# Reading a minibinder interface through its side chains

The target was a carboxypeptidase regulatory-like domain-containing protein from Planctomycetota.

Target sequence: MTLTRRAAVAALFVLTCSALSCGGPKRKPTYPTEGTLLLAGKPVGGVTVFLYSTDANETEPTHPFATTNPDGTFSLTTSAQNDGAPAGEYIVTLLYEPLDSPLARAKGKPPTFDKKYSDPKTSPLRAKIENKPKNTLDPFDVR

Starting minibinder: GLSPEEREREARQWVRAPKHYLRYEIKEKGLKTDEEIEAVDRELRRQMPPEYRNALSWREILQ

This is the structural model for those sequences.
Amino acid sequence: MTLTRRAAVAALFVLTCSALSCGGPKRKPTYPTEGTLLLAGKPVGGVTVFLYSTDANETEPTHPFATTNPDGTFSLTTSAQNDGAPAGEYIVTLLYEPLDSPLARAKGKPPTFDKKYSDPKTSPLRAKIENKPKNTLDPFDVR
Amino acid sequence: GLSPEEREREARQWVRAPKHYLRYEIKEKGLKTDEEIEAVDRELRRQMPPEYRNALSWREILQ
């Protein structure tokens, strides 16, 4: 057996990926994006962050999301864990929905913030994600 | 890799986000038929990793 077998496999793999992967909708490039959520200046965990594209010309919007850590930090996910989001401008909404069972873990006082943050039509929160290797959003400090 | 607990939390995250987005699209576009809802659900799931894409049906998500 010759080196041709390994070269043929590598070449076929590259050609196959090019021919097959060029069809259909492709995943948009994503750019890693980190941020921080504060409630009245204090970190808040267990909050899900949703991003809604503001680009009126967008025909295939994506739906980036994250859930805040206990220190209030988060990293956006779109198509793979922590891959960020496509470049663009977004409206940001918040929902407190802990990842534990909500019925079994409802003891204690959940964080509350203004209802305006839960609806893309009323939320004042914005994120701008640029085509660069790392985006760090200004902290969201909500009430 | 991930512990079983960590994998379960990751799976919940991947289910919860599409639920919220699907409910928003239903309301915003006035979707009324199963076919309309299924079309949006299919689009939302296209961005997901394969292991989570079929974890719950859209009917189960909207419950």

Every structure and outcome here was a computed prediction, with no laboratory measurement of binding behind it.

## Glutamates along helix 1

Our first design was E28K, on the binder's first helix, where the glutamate had formed a salt bridge with target K121. It scored about level with the starting design, which remained the reference, meaning the best design so far. The lysine found no lasting partner, while hydrogen bonds rearranged elsewhere. The salt bridge was apparently dispensable.

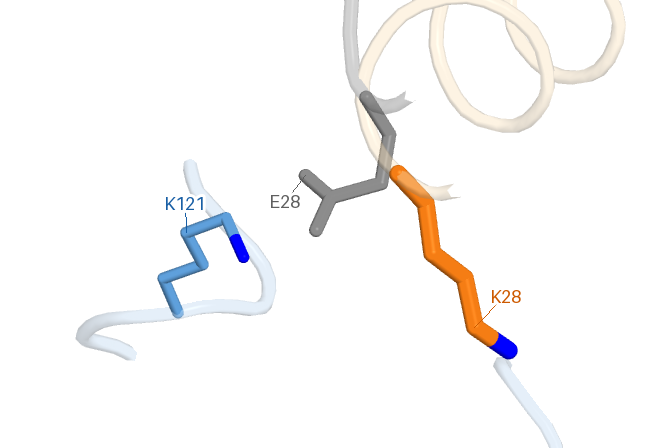
E28K near target K121, with the old side chain in gray, the new one in orange and the target in blue. Here and below, any dashes link polar atoms that lie close in one sampled model; the text goes by what most predictions agree on, which may be fewer bonds.

E10D shortened a binder glutamate that had rested against target Q81. Predicted binding hardly changed, and the reference stood. The aspartate still touched Q81 and now hydrogen-bonded to it, but binder Q13 lost its own bond to that residue. Polar gains and losses seemed to cancel.

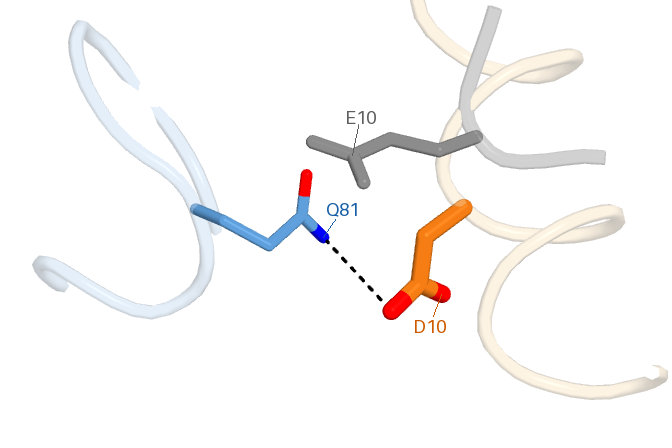
E10D beside target Q81.

## The aromatic face and the binder loop

Next came Y21W. This helix 1 tyrosine had lain against target F50, Y52 and H63, with hydrogen bonds to the backbone of L51 and P64. The design outperformed the reference in silico and replaced it.

The binder shifted, and the tryptophan kept the aromatic neighbors, packed against target L51 and hydrogen-bonded to the backbone of H63. Binder E25 also gained a bond to H63. Tryptophan offers a broad ring with a hydrogen-bond donor, a combination that probably suited this patch of aromatic side chains and accessible backbone.

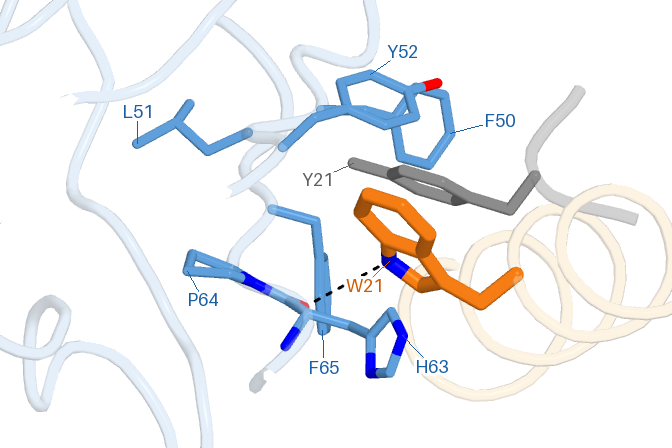
Y21W among target F50, L51, Y52, H63, P64 and F65.

P50S changed a proline in the binder's loop that had no persistent contact with the target. The score was essentially unchanged, and proline stayed. The serine found no partner either, and although the pose shifted and brought binder P49 against target A80, the rearrangement offered no evident advantage.

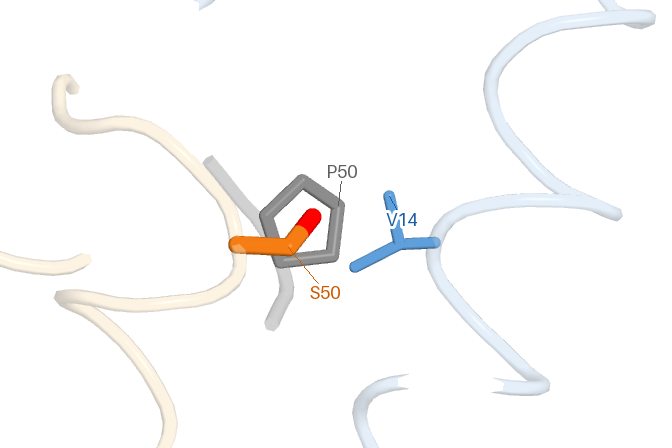
P50S with target V14, the old binder superimposed on the new pose.

Back on helix 1, W14F replaced a tryptophan that had touched target F65 and T77 and hydrogen-bonded to Q81. This design was predicted to bind better and became the reference.

Curiously, the phenylalanine held no steady contact of its own. The pose moved, binder M48 settled on target F65, binder P49 met target T77, and binder R16 bonded to the backbone of target E97. The smaller ring may have made room for the loop to approach.

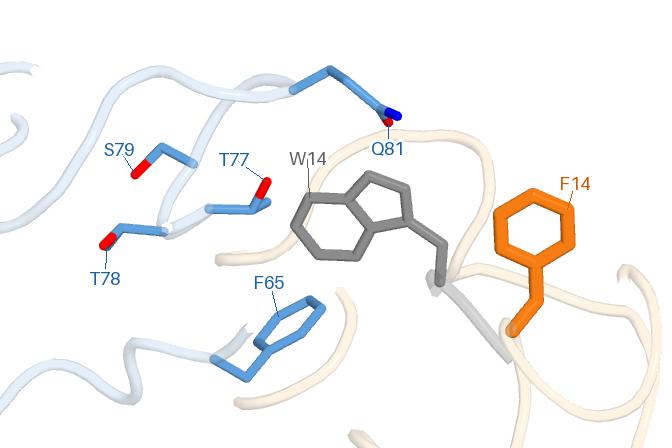
W14F with target F65, T77, T78, S79 and Q81.

W21L exchanged the binder tryptophan that spanned target F50, L51, Y52 and H63. The result was far inferior by the score, so tryptophan stayed. Leucine still reached the aromatic residues, but lost the L51 contact and the hydrogen bond to the H63 backbone. Taken with the earlier tyrosine, this suggested a site that rewarded a large, flat ring able to donate a hydrogen bond.

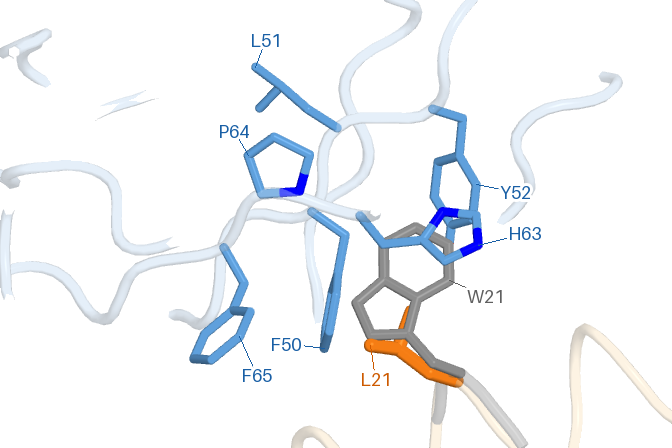
W21L among target F50, L51, Y52, H63, P64 and F65.

The binder had its own Y52, a loop residue leaning on target F65, and Y52L made it aliphatic. The design underperformed in silico and was set aside. Leucine still touched F65, but binder M48 no longer did. An aromatic ring here perhaps helped organize the loop around that target side chain.

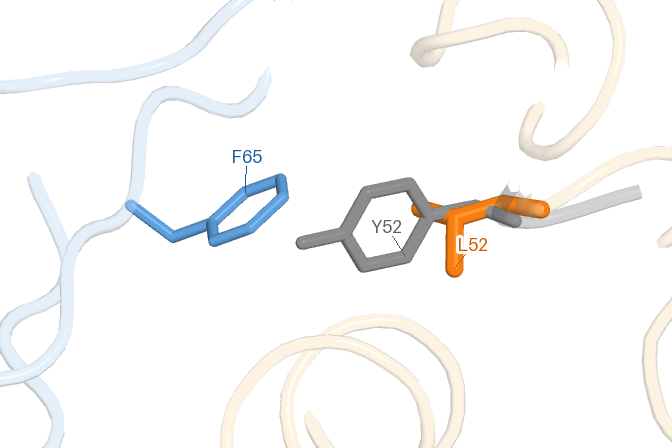
Binder Y52L beside target F65.

## Along the length of helix 1

A17Y put a tyrosine where a binder alanine had sat against target F65. It was predicted to bind much worse and was not kept. Yet the tyrosine touched target T48, F50 and F65 and hydrogen-bonded to T67. Meanwhile, binder M48 lost its contact with F65. The added bulk probably disturbed a close fit, at a cost the new contacts could not repay.

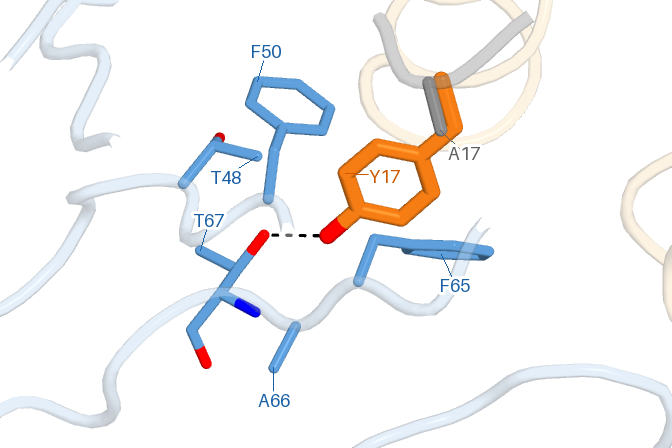
A17Y with target T48, F50, F65, A66 and T67.

R9F+Y24L changed two helix positions together: binder R9 had rested on target L99, and binder Y24 on target Y52. The pair was far inferior by the score, and neither substitution went forward. No reliable pose emerged, so there were no new contacts to interpret, and the loss could not be assigned to either change alone.

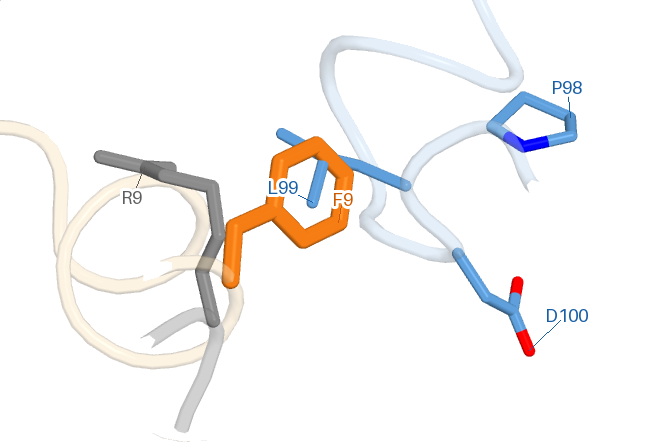
R9F near target P98, L99 and D100, the variant superimposed on the earlier design's pose.

A17F returned to the alanine facing target F65. This design underperformed heavily in silico, leaving the reference in place. Like tyrosine, phenylalanine reached target T48, F50 and F65, and again binder M48 came off F65. Seeing the same pattern without a hydroxyl pointed to the ring's size as the likely problem.

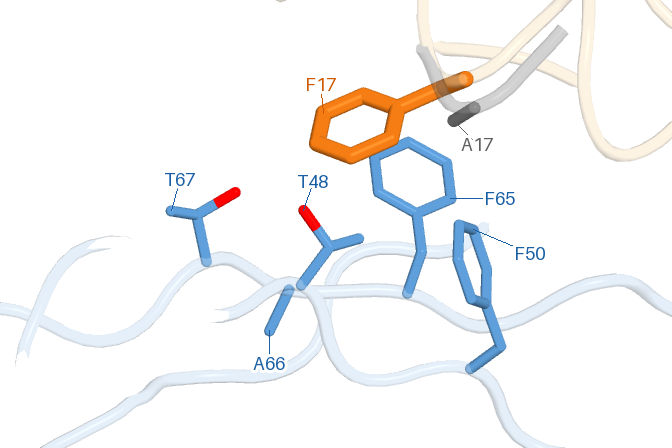
A17F with target T48, F50, F65, A66 and T67.

Near the beginning of the helix, E5T replaced a glutamate that had no regular target partner. Predicted binding was about the same, and the substitution was not adopted. Threonine picked up a contact with target L103, which seemed to be worth little.

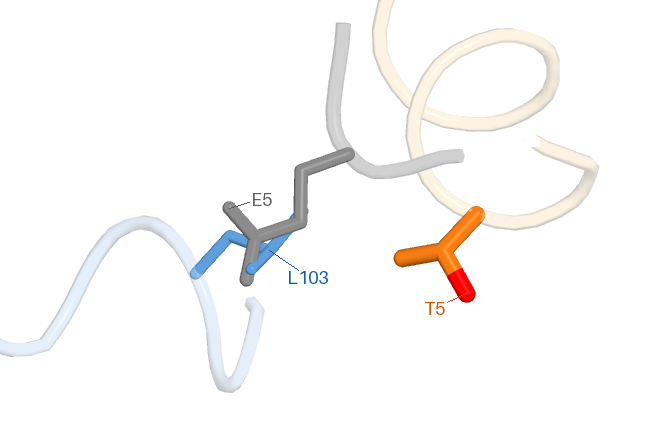
E5T near target L103, the old binder superimposed on the new pose.

Y24T changed the binder tyrosine lying against target Y52. It was predicted to bind worse, so tyrosine remained. Threonine only grazed Y52, presumably lacking the ring's reach and surface. That fitted the earlier double substitution, which had also removed this ring, though it did not settle the cause there.

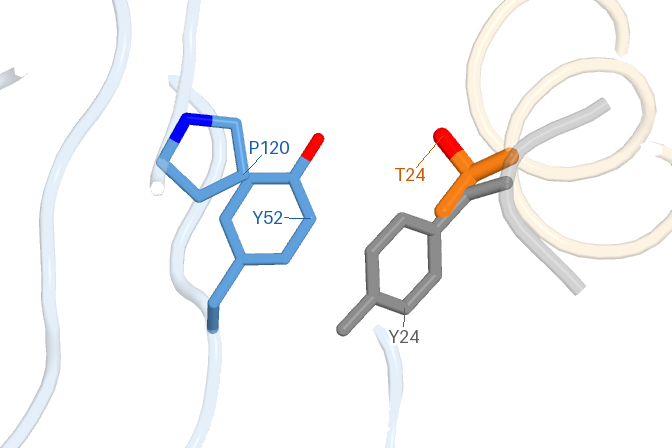
Y24T with target Y52 and P120.

## The loop and the interface rim

R53F replaced a loop arginine whose positive charge had sat close to that of target R27. The design was superior by the score and became the reference. The phenylalanine made no sustained target contact, while binder Q47, on helix 2, gained a hydrogen bond to the backbone of target P61. Relief of charge repulsion may have contributed, as may an effect of the ring on the loop's own shape.

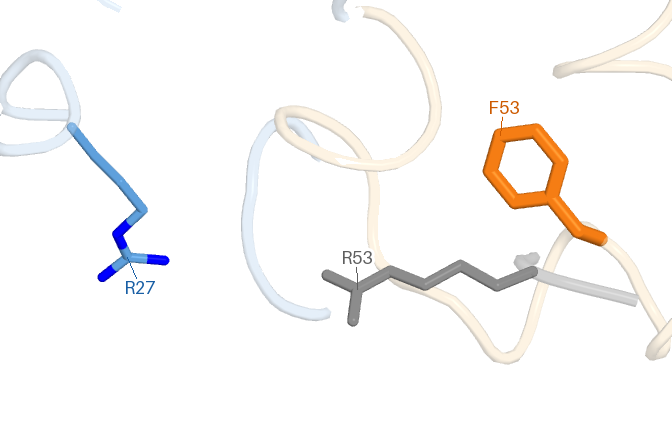
R53F near target R27.

Then came Q13R+N54Q. Binder Q13, on helix 1, had only brushed target L99, and N54, in the loop, had no stable contact. Together the substitutions outperformed the reference in silico, and both were carried forward. The arginine still just brushed L99, and the new glutamine remained unengaged. The contacts did not explain the gain, and neither substitution could be credited separately.

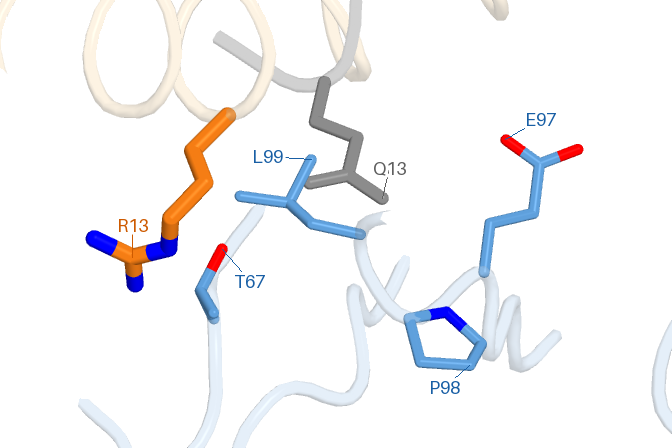
Q13R with target T67, E97, P98 and L99.

## Around target F65 and F50

A17E introduced a charge at the binder alanine that touched target F65. It was predicted to bind far worse and was dropped. The binder took a different pose, in which the glutamate had no steady partner. A carboxylate is costly to bury against a nonpolar ring, and glutamate, like the aromatics tried here, was probably also too large.

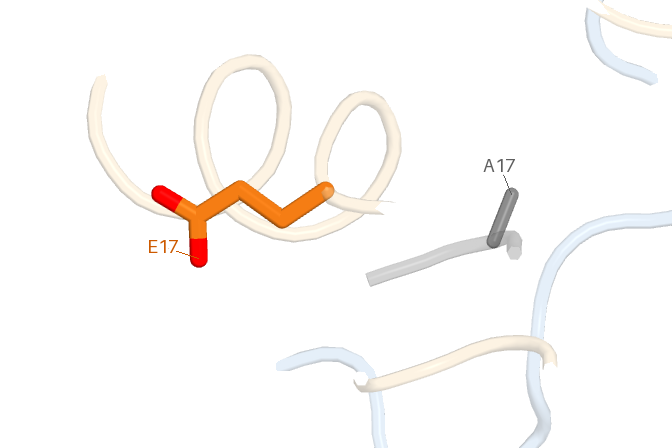
A17E, with the old binder superimposed on the new pose and no target residue near enough to show.

Y52F removed the hydroxyl from the binder's loop tyrosine, another neighbor of target F65. The design scored on a par with the reference, which was retained. Phenylalanine kept the F65 contact, and both it and binder E51 touched target Q81. Set beside the leucine result, this suggested that the ring mattered and the hydroxyl was optional.

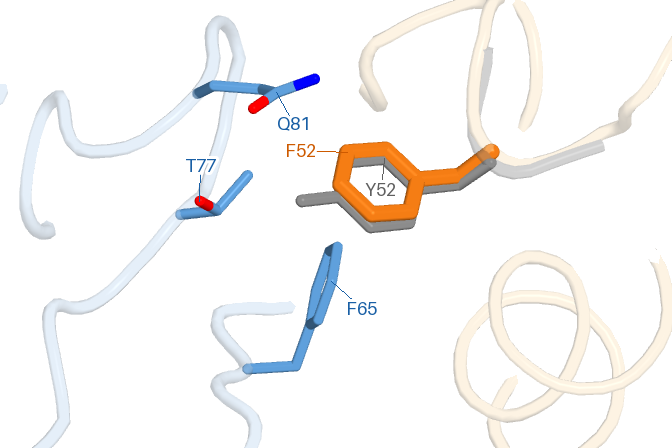
Binder Y52F with target F65, T77 and Q81.

Next door, F53S replaced the loop phenylalanine, which had no lasting contact with the target. The design was markedly inferior by the score, a large loss that left phenylalanine in place. Serine made no steady contact either, so the interface offered no direct explanation. Because serine is also neutral, charge removal alone was unlikely to account for the benefit of R53F. The ring may instead have supported the binder's own structure.

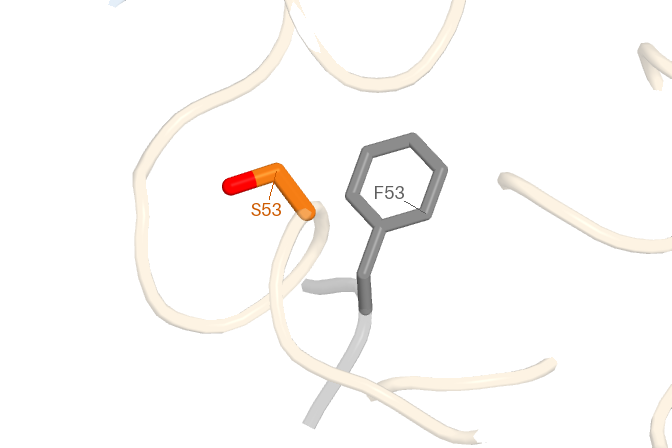
F53S, with no target residue near enough to show.

H20I changed a helix 1 histidine that had rested on target F50 and hydrogen-bonded to target Y52. It underperformed in silico, and histidine stayed. Isoleucine kept F50 and added target L95, but could not form the hydrogen bond. The extra nonpolar contact apparently did not make up for it.

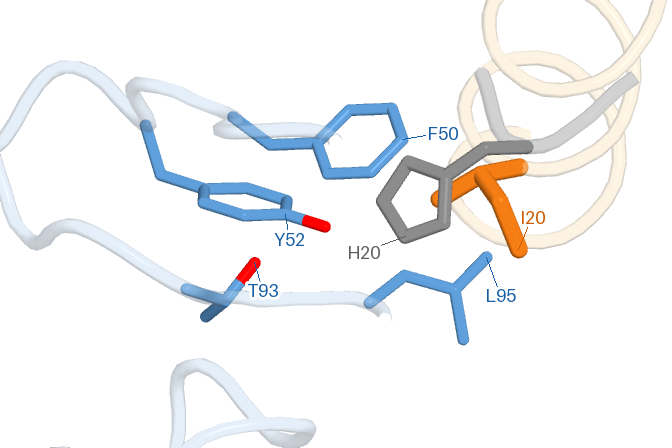
H20I with target F50, Y52, T93 and L95.

## The interface as a whole

The best design overall carried Q13R+W14F+Y21W+R53F+N54Q. It was predicted to bind far better than the starting minibinder, with a confidently modelled interface.

Its sequence: GLSPEEREREARRFVRAPKHWLRYEIKEKGLKTDEEIEAVDRELRRQMPPEYFQALSWREILQ

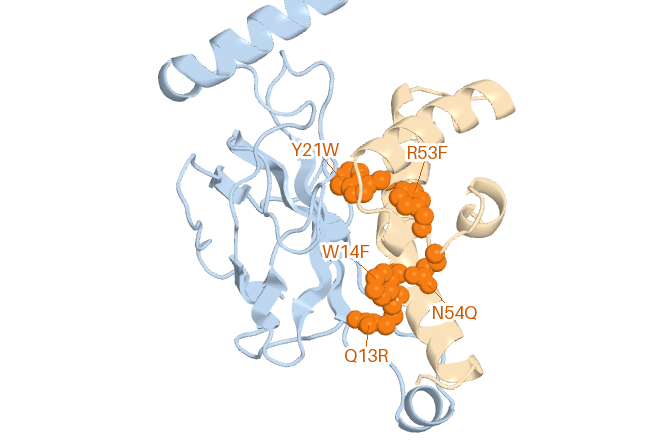
The final complex, with the target in pale blue, the binder in pale orange and the side chains that differ from the start as orange spheres.

So what did this target want? The predictions favored a helix fitted closely against target F50, Y52, H63 and F65. On the binder, that meant tryptophan at 21 for broad packing and a backbone hydrogen bond, a small alanine at 17, a hydrogen-bonding histidine at 20 and a tyrosine ring at 24. Binder R9 and R16 met target L99 and E97, respectively, while binder E25, L44 and Q47 gathered around target H63, although none of these was tested alone.

In the binder's loop, the predictions favored an aromatic residue at 52 sharing target F65 with M48, while P49 lay against target T77, S79 and A80. They also favored phenylalanine at binder positions 14 and 53, apparently for indirect reasons. They were largely indifferent to the substitutions tried at 5, 10, 28 and 50. The changes to avoid, by these predictions, were bulk or negative charge at 17 and loss of the rings at 20, 21, 24, 52 or 53, even when a replacement touched more of the target.